User: The target is the Cyclophilin TM1367-like domain-containing protein from the Asgard group.

Target sequence: MIGVNYHIKMIIPNKGEINAELIRIKAPQLTEQLVRILPLNTRAIRRGNIFLIPINQTFGIEKPIKKVKKSDLVYDPKSQAILIILENTELDFRVAQIGTVVKNLELIQKLKTTVGVRIESLNQ

Starting binder: MPAYGESLEDIVRELRERRIPDREFLPFLAELKRRGIVRTEEAEWAVIEAFIEAEDRILDRLFPRR

Expert: Every structure and outcome here is a computed prediction, with no laboratory measurement behind it.

User: What does p.Leu29Asp do to the binder?

Expert: It underperforms the start in silico. Leu29, in binder helix 2, only grazes target Asn41, and the variant cannot be placed reliably. So slight a contact explains little; aspartate may instead disturb the binder's own packing.

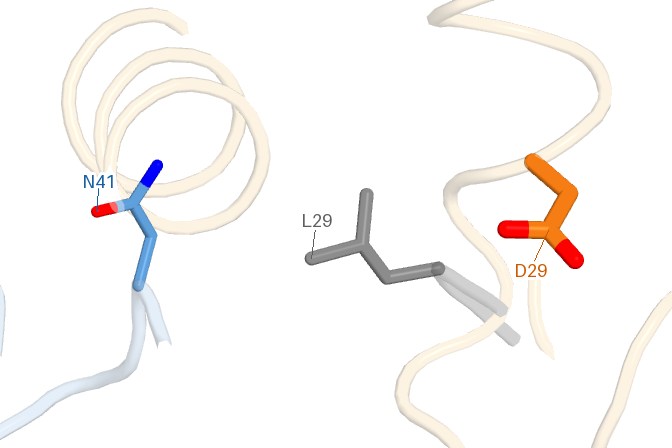
The p.Leu29Asp variant overlaid on the earlier pose, with the old side chain gray, the new one orange and target Asn41 blue. Each close-up shows one of several predicted models, with close polar atoms joined by dashes; only those that persist from model to model count as bonds in the text.

User: What about p.Trp45Asn?

Expert: The calculation disfavors it. Trp45, in binder helix 3, lies against target Pro13, Asn41, Gly116 and Val117. Small, polar asparagine probably cannot cover that patch, and the variant's placement is uncertain.

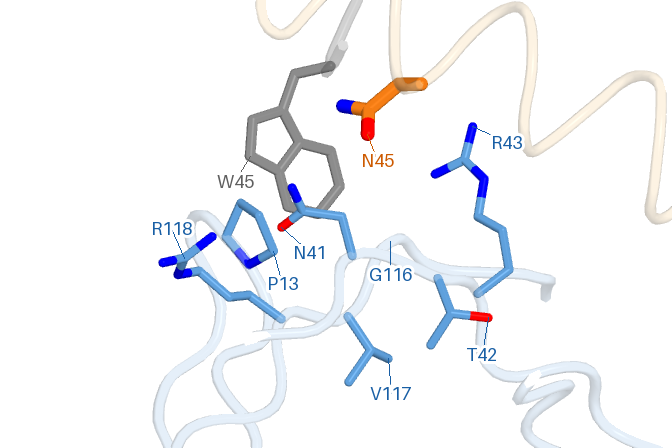
The p.Trp45Asn change with target Pro13, Asn41, Gly116 and Val117.

User: And p.Ile48Asn?

Expert: It also underperforms in silico. Ile48, in binder helix 3, rests against target Asn41. No dependable complex emerges with asparagine, perhaps because nonpolar packing is lost.

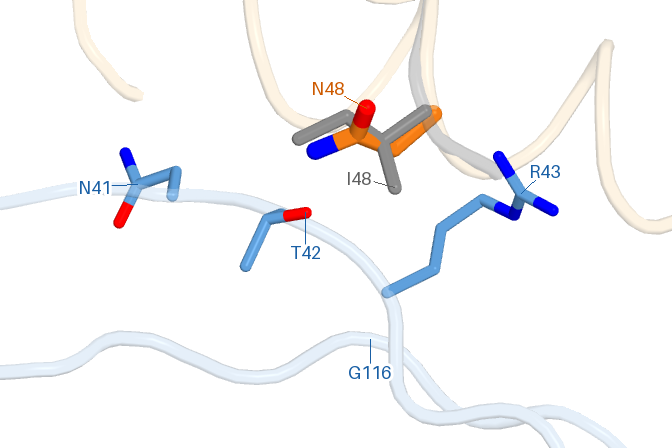
The p.Ile48Asn variant on the earlier pose, near target Asn41 and Thr42.

User: How does p.Ile48Arg compare?

Expert: It is disfavored too. Its contacts are unresolved, but a long, charged side chain plausibly fits poorly where isoleucine meets target Asn41.

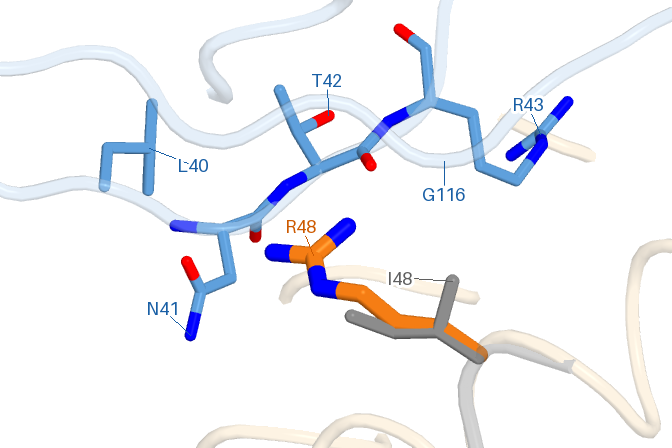
The p.Ile48Arg variant on the earlier pose, beside target Leu40 through Arg43.

User: And p.Ile48Ser?

Expert: The calculation disfavors it. Serine leaves the docking uncertain and is probably too small to replace the packing against target Asn41. These replacements differ in size but are all polar, suggesting a need for hydrophobic character.

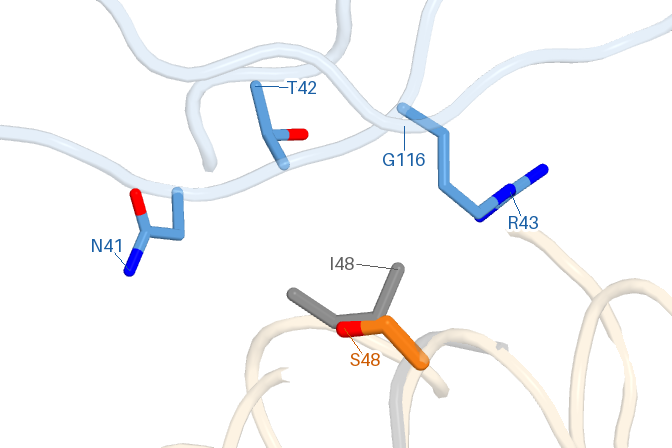
The p.Ile48Ser variant on the earlier pose, near target Asn41 and Gly116.

User: What happens with p.Glu41Asp?

Expert: It comes out about level and is not kept. Glu41, in binder helix 3, forms a salt bridge with target Arg118. Aspartate retains the charge, but its placement is too uncertain to show whether the bridge survives.

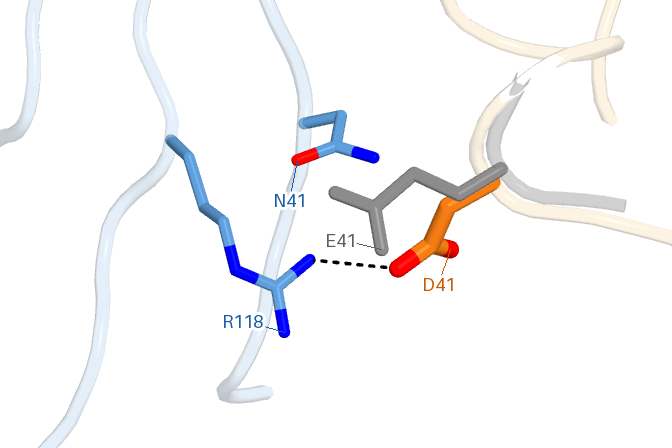
The p.Glu41Asp change with target Asn41 and Arg118.

User: How about p.Phe25Ile?

Expert: It underperforms in silico, so the start remains the running best. Phe25, in binder helix 2, leans on target Arg43. The variant has no reliable pose; isoleucine, branched near the backbone, may lack the reach.

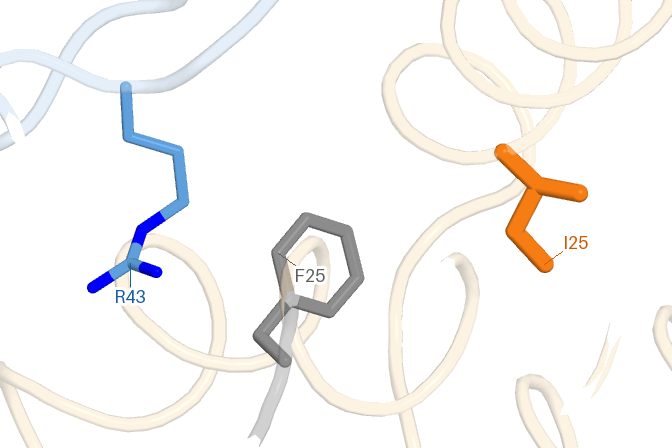
The p.Phe25Ile variant on the earlier pose, beside target Arg43.

User: What does p.Asp56Asn do?

Expert: It is favored by the calculation and becomes the running best. In binder helix 3, Asp56 only brushes target Thr113, whereas asparagine packs against it and hydrogen-bonds to the backbone of target Thr114. The amide's ability to donate a hydrogen bond may explain this. Binder Asp22 and Glu55 also gain packing against target Ile45 and Thr114 respectively, although binder Arg19 now approaches the similarly charged target Arg47.

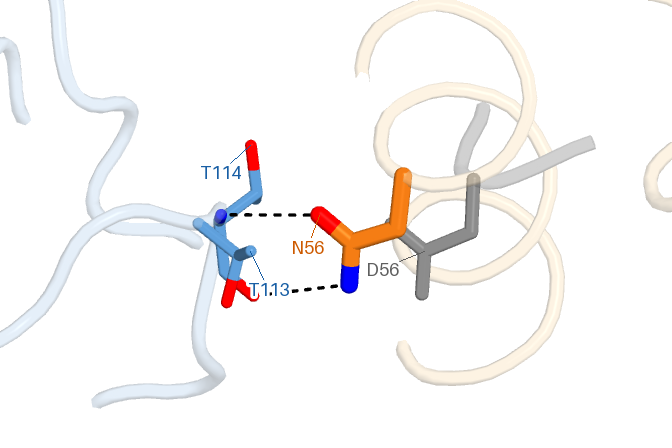
The p.Asp56Asn change with target Thr113 and Thr114.

User: And p.Asp22Phe/p.Glu55Asp?

Expert: The pair is strongly disfavored. Binder loop residue Asp22 forms salt bridges with target Arg43 and Arg47, and binder Glu55 also pairs with that Arg47. The variant cannot be docked dependably. Removing one acid and shortening the other probably undermines this charge pairing, but their effects cannot be separated.

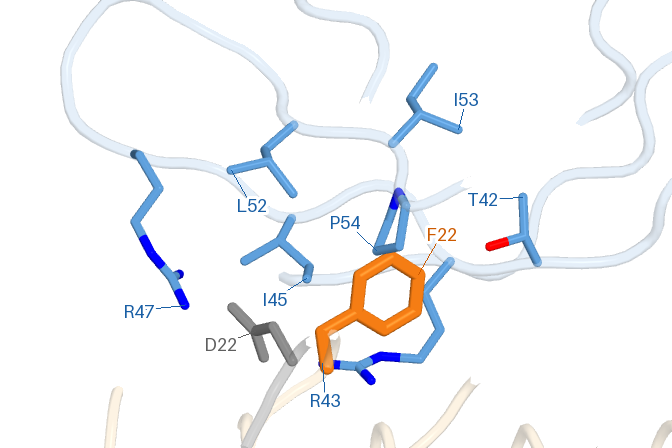
The p.Asp22Phe change on the earlier pose, among target Arg43, Ile45 and Arg47.

User: What about p.Pro27Glu?

Expert: It roughly ties the running best and is not carried forward. Pro27, in binder helix 2, sits against target Asn56, which glutamate hardly reaches. Binder Asp22 loses its contacts with target Arg43 and Ile45, while binder Arg19 no longer crowds target Arg47, so losses and relief may cancel.

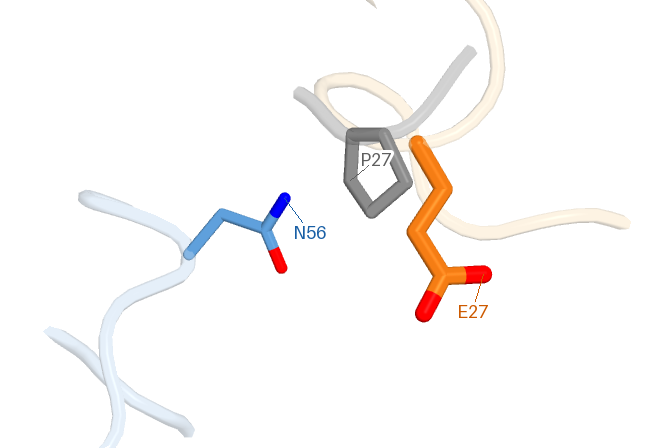
The p.Pro27Glu change beside target Asn56.

User: How does p.Phe25Met fare?

Expert: It outperforms the running best in silico and is kept. Both side chains lie against target Thr42 and Arg43, so the contacts do not explain the gain. Flexible, unbranched methionine may settle there better than phenylalanine or isoleucine.

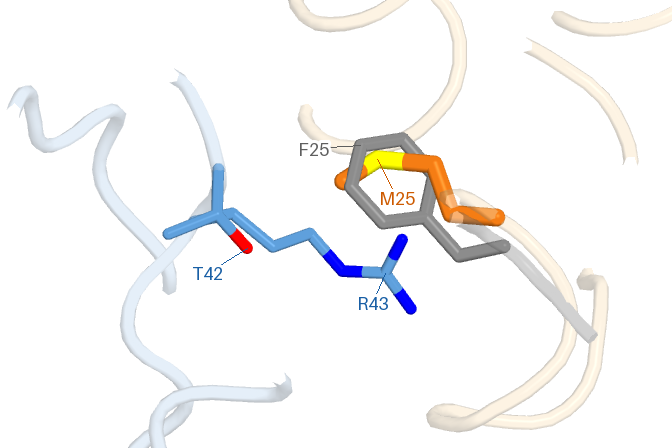
The p.Phe25Met change with target Thr42 and Arg43.

User: And p.Glu55Arg/p.Arg66Pro?

Expert: It underperforms by a wide margin. Binder Arg55 still meets target Thr114, but replaces the salt bridge to target Arg47 with neighboring positive charges. At the binder's tail, proline loses a faint contact with target Lys112. Repulsion seems the likelier cause, though neither change is isolated.

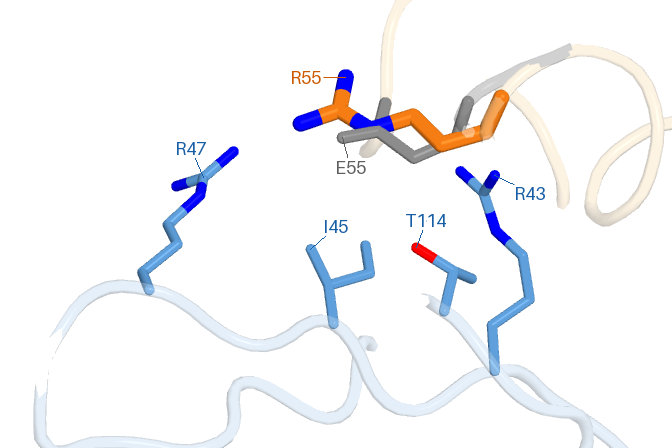
The p.Glu55Arg change with target Arg47 and Thr114.

User: What does p.Asn56Ile do?

Expert: The calculation strongly disfavors it. Binder Asn56 nestles against target Thr113 and Thr114, hydrogen-bonding to the latter's backbone. Isoleucine's side chain cannot make that bond, which may be why no trustworthy arrangement emerges.

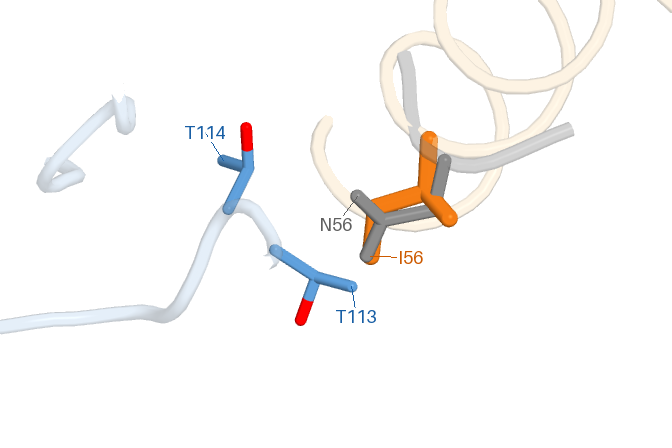
The p.Asn56Ile variant on the earlier pose, beside target Thr113 and Thr114.

User: How about p.Glu41Gln/p.Glu55Val?

Expert: It greatly underperforms in silico. The changes remove the charges that pair binder Glu41 with target Arg118 and binder Glu55 with target Arg47, and the new contacts are unresolved. Either loss could matter, as could valine's poor fit to helices.

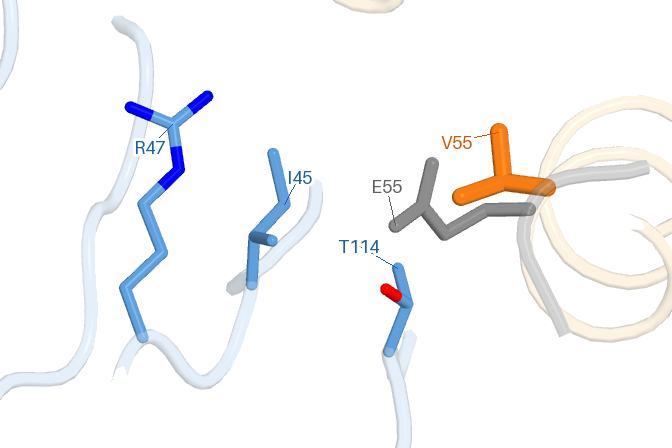
The p.Glu55Val change with target Ile45, Arg47 and Thr114.

User: And p.Trp45Gln?

Expert: It is heavily disfavored. Binder Trp45 covers target Asn41, Gly116 and Val117, and with glutamine the docking becomes uncertain. As with asparagine, an amide seems a poor substitute for the broad aromatic ring.

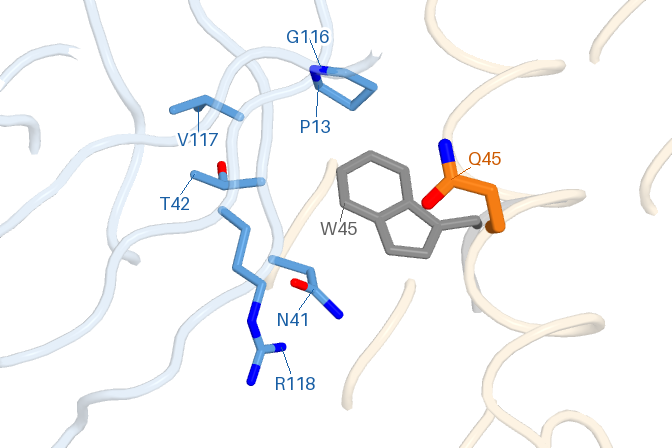
The p.Trp45Gln variant on the earlier pose, near target Asn41, Gly116 and Val117.

User: What happens with p.Pro21Gly/p.Phe51Ala?

Expert: The calculation favors it, making it the running best. Just beforehand, neither binder residue contacts the target consistently. Now the backbones of binder loop residues Gly21 and Ile20 hydrogen-bond to target Arg43, which Ala51 in binder helix 3 lightly touches. Binder Arg23 also gains a hydrogen bond to the backbone of target Lys78 and packing against target Ser79. Glycine may free the loop and alanine may make room, but neither can be credited alone.

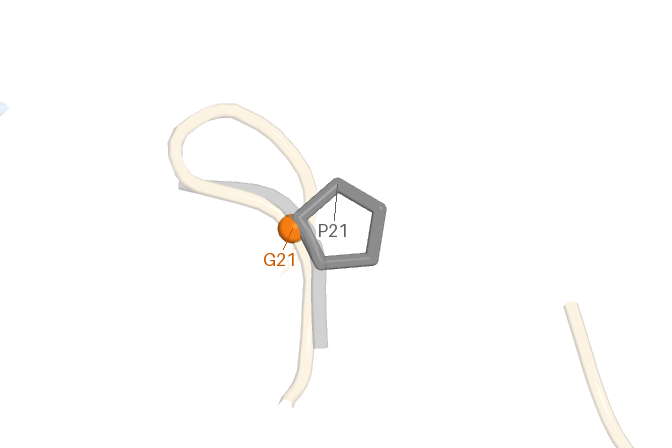
The p.Pro21Gly change, with no target residue near enough to draw.

User: And p.Glu55Phe?

Expert: It falls far short of the running best in silico. Phenylalanine keeps contact with target Thr114 but loses the salt bridge to target Arg47. Elsewhere, binder Trp45 gains contact with target Pro13, and binder Ile48 loses target Thr42. This single change suggests that packing cannot replace the acid.

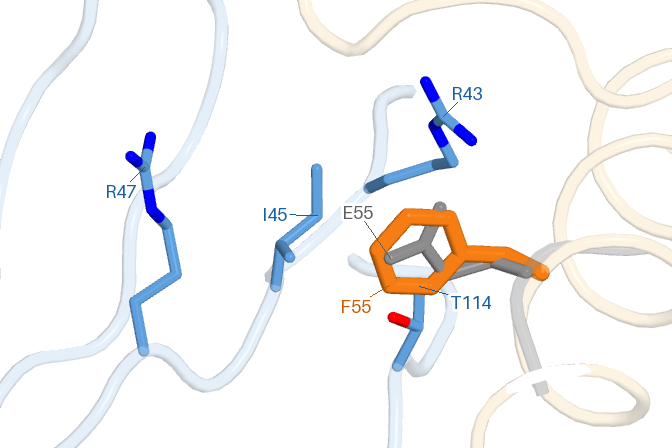
The p.Glu55Phe change with target Arg43, Ile45, Arg47 and Thr114.

User: Which design is best overall?

Expert: The one carrying p.Pro21Gly/p.Phe25Met/p.Phe51Ala/p.Asp56Asn. It far outperforms the start in silico, and its interface is predicted with confidence.

Its sequence: MPAYGESLEDIVRELRERRIGDREMLPFLAELKRRGIVRTEEAEWAVIEAAIEAENRILDRLFPRR

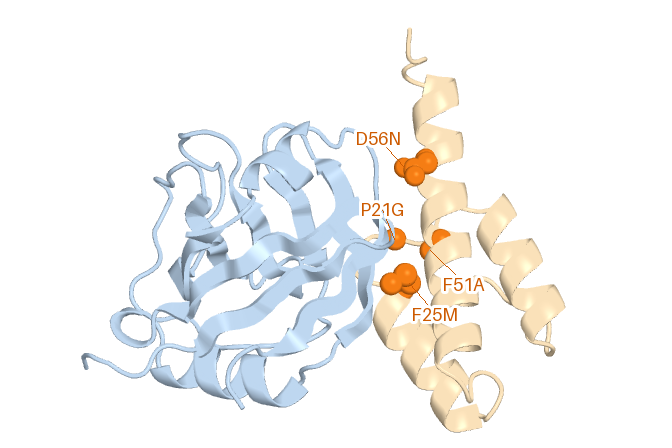
The final complex, target pale blue and binder pale orange, with side chains that differ from the start as orange spheres.

User: What does this target want from a binder?

Expert: The predictions favor nonpolar packing on the target's strands: a broad aromatic at binder position 45 over target Asn41, Gly116 and Val117, hydrophobic isoleucine at binder 48, and methionine at binder 25 against target Thr42 and Arg43. Binder Leu26 and Ile52 also pack there, though no variant probes them.

Around that core, they favor glutamate at binder 55 facing target Arg47, and asparagine at binder 56 bonding to the target backbone. Binder Asp22 also pairs with target Arg47, but is never changed alone, and either acid appears tolerated at binder 41. Binder Gly21 and Ala51 are favored together, with the loop backbone engaging target Arg43.

The predictions argue against polar replacements at binder positions 45 and 48, isoleucine at 25 or 56, aspartate at 29, and giving up the glutamate at 55.